The target was an outer membrane protein assembly factor BamE domain-containing protein from Planctomycetota.

Target sequence: MSQIKNLLLLCCLLLFTGCGNPITKDNYSEIKTGMTIDEVESILGTGTEQASSDASFGGISIDMKSMVWQDEEKIISITFSHDKVQSKSQIGL

Starting antibody Fv, numbered sequentially along each chain: VH: QVQLVQSGAEVKKPGASVKVSCKASGYTFTSYSIHWVRQAPGQGLEWMGRIRADDGDTKYAPRLQDRVTMTRDTSTSTVYMELSSLRSEDTAVYYCARLNLRHFFGLDVWGQGTTVTVSS VL: DVVMTQSPLSLPVTLGQPASISCKSSQSYPNNILSLFLNWFQQRPGQSPRRLIYKASTRASGVPDRFSGSGSGTDFTLKISRVEAEDVGVYYCMQYLQGPYTFGQGTRLEIK

Predicted complex (target, then binder):
């Protein structure tokens, strides 16, 4: 039982560290209009929603969401419409 | 308590180099980058660059990149900033600061500053 | 480089009166993203900078509620509702969205 838990922990660590930093120019170029949030997060890792203003933005753009991925000066910003990529931008890649 | 403690004041001649240390305590050193900011007498703040504590990756301000070198020692939780070919306009207080990206905190902890005086 | 322009550069204020400091970015960004990466600092005489505001409008822990930040897009404001003697110092905005990271020129707040 503990051997299986240790193996799963190691695999999770290897997935996070073995893939390296996912905030890269190559990974950014893989993001296409129409990709789902889940597909984007499989490439870039877990993103951060813009906070609290979401309720206001959500009310005006019920089907719109903005997310940010960052590694120091490397930043990716993606706007989703109906949970699908509508636009993307980057700074410092 | 999160703290950045810097080495003491330095007096240098033009053409020399200076190496300022910044020792971190009270947090996981490898989880954050350390940024260096300087302030000439009576002047504003100038970002010089940063170093990631985990892998030592650096990014320098373009105006300084030919003269600045940053290193770190994870065993002592210490960052070093070295500025070479010193000129009188390099006279300044040099600060280290921690960049905290969690919740977009920014430069949330600052060292006490190190005065570097460059005079003939 | 992104230029952050503060005004005024010198701000004499009567104790107990409000103060307002403007910070404007030379660069615009979509989706108000600059606001996420906008700090305000206070530097008291002889001291290191101290973070007052992050995300343009969120007060840092331990900062009195007389300080508030606002703004969006390229235009940001720091306000002090009632200036106290301990508020003397220089105030800086900073952006850390696009390298090189840049500060405003600073606003020196003094008591008249």
């Amino acid at each position: 039982m503990s051997q299986i838990k240790n193996l799963l922990l190691l695999c999770c660590l290897l997935l996070f560290t073995g893939c390296g930093n996912p905030i890269t120019k190559d990974n950014y170029s893989e993001i296409k209009t129409g990709m789902t949030i889940d597909e984007v997060e499989s490439i870039l890792g877990t993103g951060t929603e813009q906070a609290s203003s979401d309720a206001s933005f959500g009310g005006i753009s019920i089907d719109m969401k903005s997310m940010v991925w960052q590694d120091e000066e490397k930043i990716i910003s993606i706007t989703f419409s109906h949970d699908k990529v509508q636009s993307k931008s980057q700074i410092g890649l | 308590q999160v703290q950045l403690v810097q080495s003491g004041a330095e007096v240098k001649k033009p053409g020399a180099s200076v190496k300022v240390s910044c020792k971190a305590s009270g947090y996981t050193f490898t989880s954050y980058s350390i940024h260096w900011v300087r302030q000439a007498p009576g002047q504003g703040l100038e970002w010089m660059g940063r170093i990631r504590a985990d892998d030592g990756d650096t990014k320098y301000a373009p105006r300084l990149q030919d003269r600045v070198t940053m290193t770190r020692d994870t065993s002592t939780s210490t960052v070093y900033m070295e500025l070479s070919s010193l000129r009188s306009e390099d006279t300044a207080v040099y600060y280290c600061a921690r960049l905290n990206l969690r919740h977009f905190f920014g430069l949330d902890v600052w060292g006490q500053g190190t005065t570097v005086t460059v005079s003939s | 480089d992104v230029v952050m322009t503060q005004s005024p550069l010198s701000l004499p204020v009567t104790l107990g009166q409000p103060a307002s400091i403007s910070c404007k970015s030379s660069q615009s960004y979509p989706n108000n993203i600059l606001s996420l990466f906008l700090n305000w600092f206070q530097q008291r005489p002889g001291q290191s900078p101290r973070r007052l505001i992050y995300k343009a409008s969120t007060r840092a822990s331990g900062v009195p509620d007389r300080f508030s930040g606002s703004g969006s897009g390229t235009d940001f404001t720091l306000k002090i509702s009632r200036v106290e003697a301990e508020d003397v110092g220089v105030y800086y905005c900073m952006q850390y969205l696009q390298g090189p990271y840049t500060f405003g020129q600073g606003t020196r707040l003094e008591i008249k």

All structures and binding outcomes here were predicted by computer, not measured.

The first variant, VH H35N+R50N, replaced a histidine at the edge of target E72 and an arginine that lay against E72 and formed a salt bridge with E73. The pair was predicted to bind far worse than the starting design, and no reliable complex emerged. Removing a positive charge beside these glutamates was a plausible cause, although the two substitutions could not be judged separately.

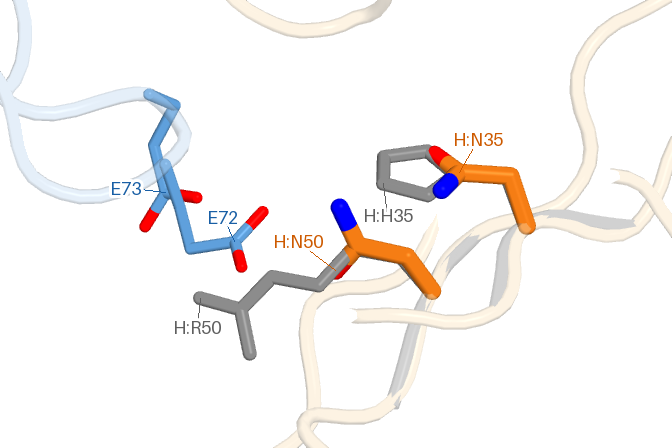
VH H35N+R50N overlaid on the starting pose, with old side chains in gray, new ones in orange and target E72 and E73 in blue. Each close-up shows one of several predicted models, with close polar atoms joined by dashes; only those that persist from model to model count as bonds in the text.

In CDR-L1, VL Y29V+P30N changed a tyrosine resting on target I91 and a proline that grazed target S89. Predicted binding worsened sharply, and the antibody could not be placed with confidence. Valine may have been too short to cover I91, and losing the proline may have loosened the loop.

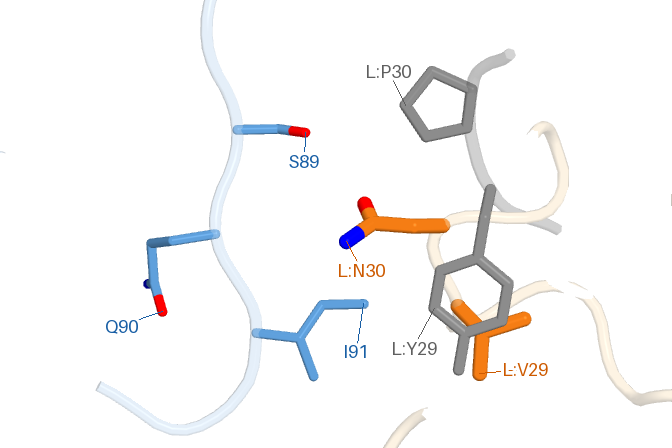
VL Y29V+P30N overlaid on the starting pose, near target S89, Q90 and I91.

VL L97I altered a CDR-L3 leucine that touched target I75 and I91. Compared with the starting design, this variant showed a gain in predicted affinity and became the current lead. The isoleucine kept only the contact with I91, so the contacts did not explain the gain. Its branch closer to the backbone may have suited the shape of the loop.

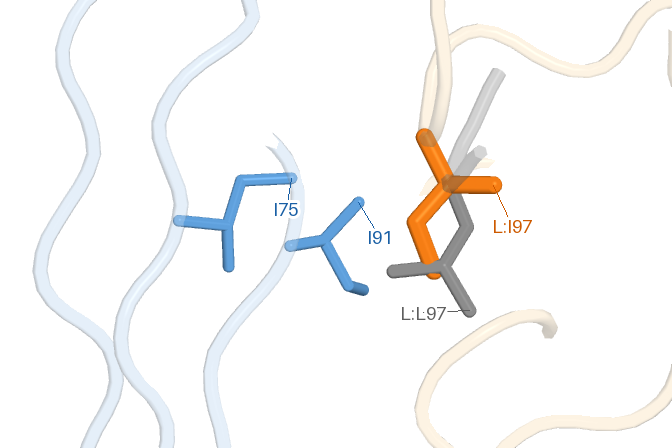
VL L97I beside target I75 and I91.

VH R52Q+VL Y101H replaced a CDR-H2 arginine that paired with target D71 and leaned on E72, along with a CDR-L3 tyrosine at the margin of target E72 and E73. Computed affinity declined steeply from the current lead, with no dependable pose. Glutamine can form hydrogen bonds but cannot balance the charge of aspartate, which suggested one cause without excluding a role for the tyrosine.

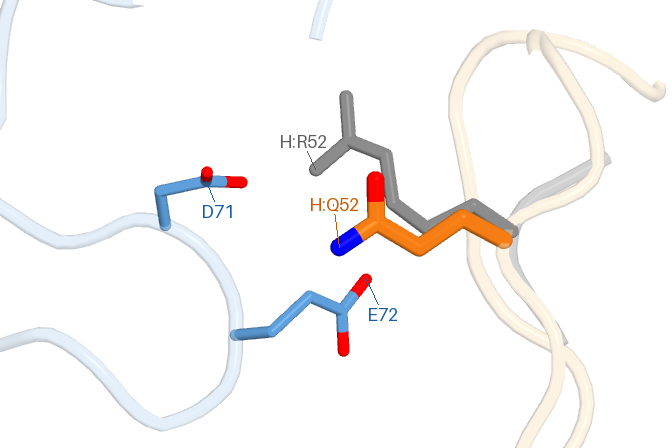
VH R52Q overlaid on the earlier pose, beside target D71 and E72.

VL N31Y enlarged a CDR-L1 asparagine that made a backbone hydrogen bond with target Q50 and also bonded to T79. According to the model, the substitution impaired recognition. Tyrosine kept the Q50 bond, lay against T79 and bonded to target S87, while VL I33 reached target V68. These additions apparently did not make up for the small amide and its hydrogen bond to T79.

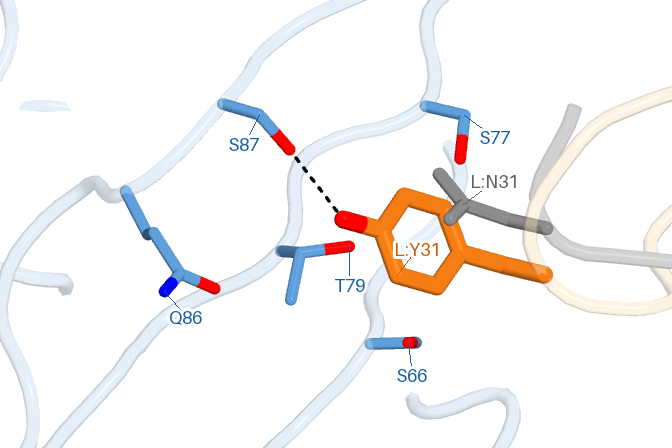
VL N31Y among target S66, S77, T79 and S87.

VH R50K+L101S+F104T was then combined with VL G99L. In the current lead, VH R50 engaged target E72 and E73, VH L101 rested on target Q70, VH F104 covered target T48 and V68, and VL G99 scarcely reached target E73. The prediction was for improved binding, and all four substitutions were carried forward.

The lysine formed salt bridges with E72 and E73, and the new leucine settled against E73, while the serine and threonine made only glancing contact. Elsewhere, VH L99 met target E72, VL N31 met target S66, and VL N32 gained a backbone hydrogen bond with target Q50. VH R52 and K59 lost their packing against the glutamates. Better charge pairing, added nonpolar contact or a less bulky CDR-H3 could each have contributed.

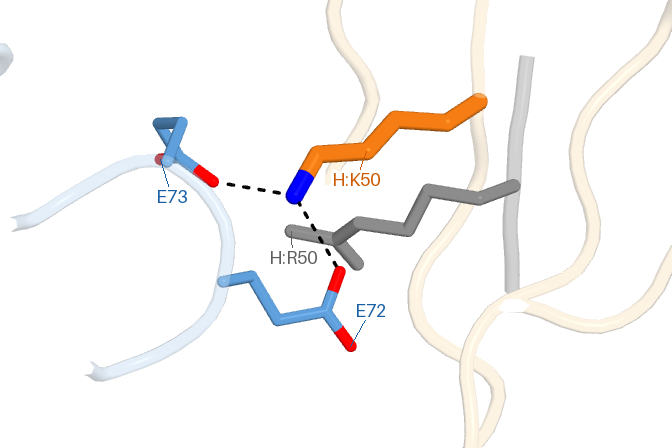
VH R50K beside target E72 and E73.

VH L99Y with VL N31S+I33S+F37Q altered both chains. The leucine had touched target E72, the asparagine had bonded to target Q50, S66 and T79, the isoleucine had met target S77, and the phenylalanine had lain across target Q70 and I75. This combination greatly worsened modelled binding and left the pose unresolved. Smaller or more polar CDR-L1 residues probably gave up close packing, and the tyrosine may have crowded E72.

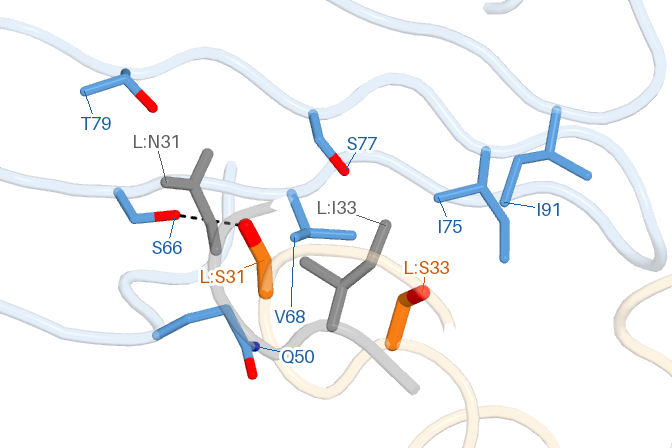
VL N31S+I33S near target Q50, S66, S77 and T79.

VH K50V with VL N32E+I33N+F37M replaced the lysine bridging target E72 and E73, together with CDR-L1 residues that contacted target Q50, S77, Q70 and I75. Predicted binding fell far below that of the current lead, and no convincing complex was found. Removing a positive charge and adding a negative one would be expected to disfavor an acidic site, though lost CDR-L1 packing could also have mattered.

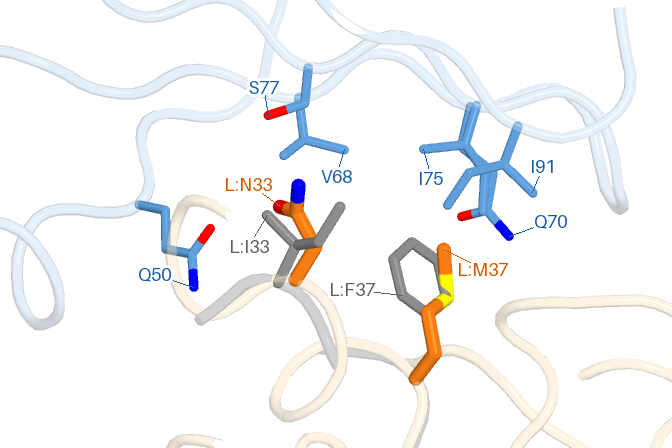
VL I33N+F37M overlaid on the earlier pose, near target Q70, I75 and S77.

VH S101L restored leucine at a CDR-H3 position where serine only brushed target Q70 and E72. Relative to the current lead, the variant showed essentially no change in predicted affinity and was not retained. The leucine lay against E72 and their backbones formed a hydrogen bond, but VL Q98 lost contact with target I91. The gains and the loss may have cancelled.

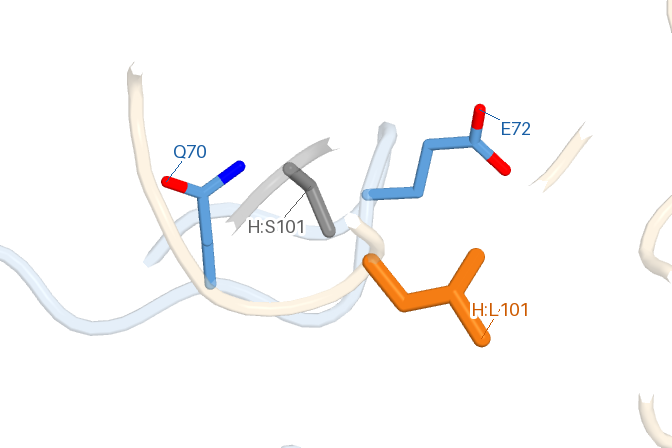
VH S101L beside target Q70 and E72.

VH S101W put a much larger residue in place of the same lightly engaged serine. Computed affinity again stayed near that of the current lead, which remained in place. Tryptophan rested on target E72 and made backbone hydrogen bonds with Q70 and E72, while VH H103 gained a backbone bond with Q70. The position seemed to accept bulk without rewarding it.

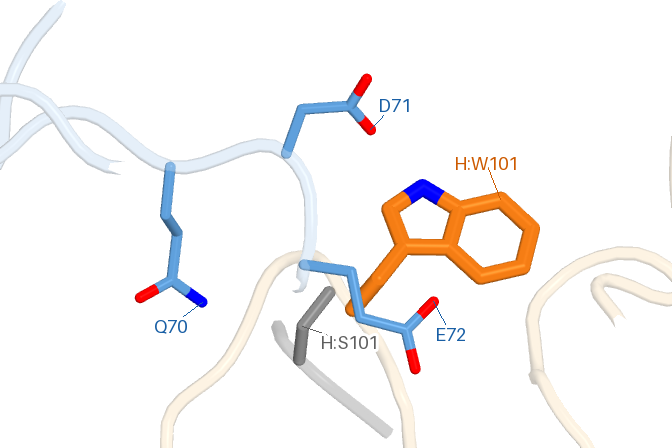
VH S101W beside target Q70, D71 and E72.

VH K50R+S101G exchanged the lysine paired with target E72 and E73 for arginine and removed the serine side chain near target Q70 and E72. In the model, the pair enhanced recognition, and the variant became the current lead. Arginine lay along E72 and formed a salt bridge with E73, while glycine made backbone hydrogen bonds with Q70 and E72. VH K59 regained contact with E73, and VH L99 drew away from E72. Glycine may have eased the approach of the loop, but tryptophan had made similar bonds without benefit, and neither substitution could be credited alone.

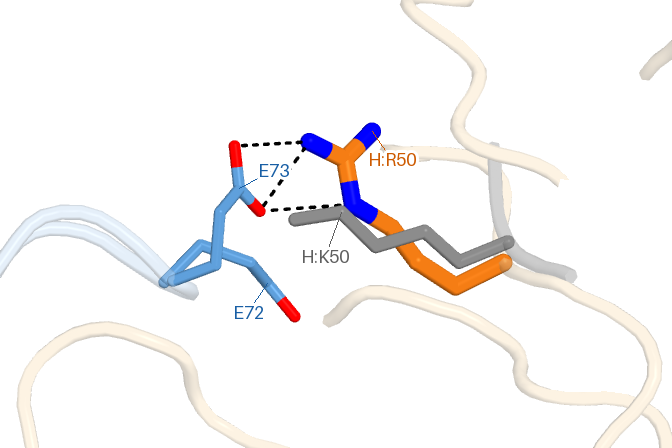
VH K50R beside target E72 and E73.

VH L99E+VL L99H changed a leucine in each chain, the first on the fringe of target E72 and the second pressed against target E73. Binding was predicted to be much weaker than for the current lead. The histidine kept the E73 contact, but the new glutamate sat close to the like charge of E72. VH H35 lost its hydrogen bond to E72, VH R52 its salt bridge with target D71, and VH K59 its contact with E73. Repulsion probably disturbed this network, and new contacts, including a salt bridge from VH R50 to E72, did not compensate.

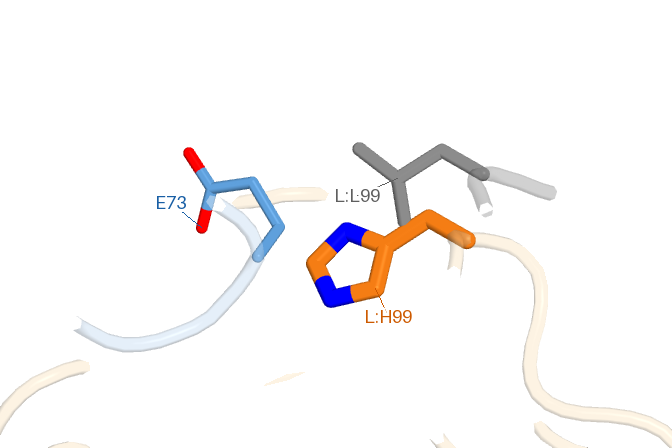
VL L99H beside target E73.

VL N31Y+F37A+I97L+L99R spanned CDR-L1 and CDR-L3. The asparagine had bonded to target Q50, S77 and T79, the phenylalanine and isoleucine had together covered target Q70, I75 and I91, and the leucine had touched target E73. The set severely reduced predicted binding and gave no trustworthy pose. VL Y31 and L97 had each fared worse than the residues they now replaced, and the alanine probably left a gap. The effect of the arginine could not be separated from these.

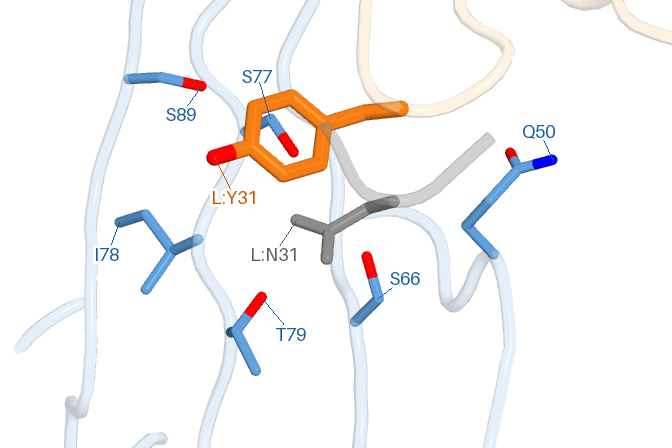
VL N31Y among target Q50, S66, S77 and T79.

VL N32E+I97P replaced an asparagine with a backbone hydrogen bond to target Q50 and the isoleucine that by then touched both target I75 and I91. Modelled binding worsened. The glutamate lost the Q50 bond, and the proline met target E73 and I75 but not I91, while VL P30 gained contact with target S89. Either lost interaction, or the added negative charge, could have accounted for the decline.

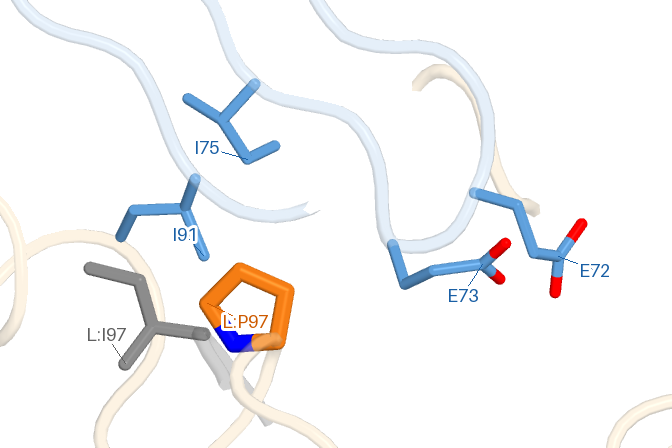
VL I97P near target E72, E73, I75 and I91.

VH H103K changed a CDR-H3 histidine that only skimmed target Q70. Compared with the current lead, the variant had about the same predicted affinity and was not adopted. Lysine remained just as peripheral, suggesting that a positive charge offered little without an acidic partner in reach.

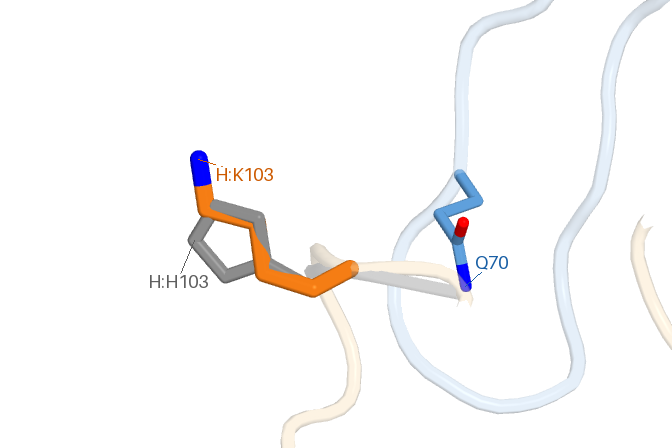
VH H103K beside target Q70.

The best design overall carried VH L101G+F104T and VL L97I+G99L, with VH position 50 returned to arginine. It was predicted to bind far better than the starting design, through a confidently modelled interface.

Final sequence: VH: QVQLVQSGAEVKKPGASVKVSCKASGYTFTSYSIHWVRQAPGQGLEWMGRIRADDGDTKYAPRLQDRVTMTRDTSTSTVYMELSSLRSEDTAVYYCARLNGRHTFGLDVWGQGTTVTVSS VL: DVVMTQSPLSLPVTLGQPASISCKSSQSYPNNILSLFLNWFQQRPGQSPRRLIYKASTRASGVPDRFSGSGSGTDFTLKISRVEAEDVGVYYCMQYIQLPYTFGQGTRLEIK

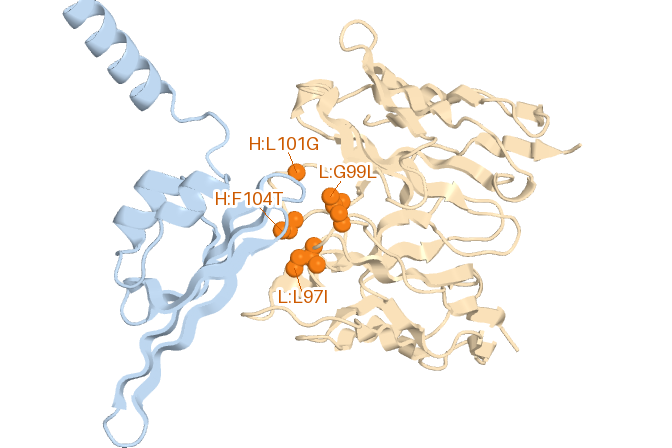
The final complex, with the target in pale blue, the antibody in pale orange and side chains that differ from the start as orange spheres.

The predictions favored a binder that met the acidic target stretch D71, E72 and E73 with positive charge and hydrogen bonds. VH R52 and R102 paired with D71, VH R50 paired with E73, and VH S33 and H35 bonded to E72, while VH K59 and VL L99 lay against E73. Glycine at VH 101 engaged the target through its backbone, although larger residues were tolerated there, as was lysine at VH 103.

On the neighboring target strands, the predictions favored nonpolar cover for I75 and I91, with aromatic residues at VL 29 and 37 and isoleucine in preference to leucine at VL 97. The polar target patch of Q50, S66, S77 and T79 was best served by compact asparagines at VL 31 and 32. The model disfavored tyrosine at VL 31. It also appeared to disfavor an acidic residue beside target E72, loss of charge at VH 50 or 52, and removal of the CDR-L1 aromatic rings, though these were tested only alongside other substitutions.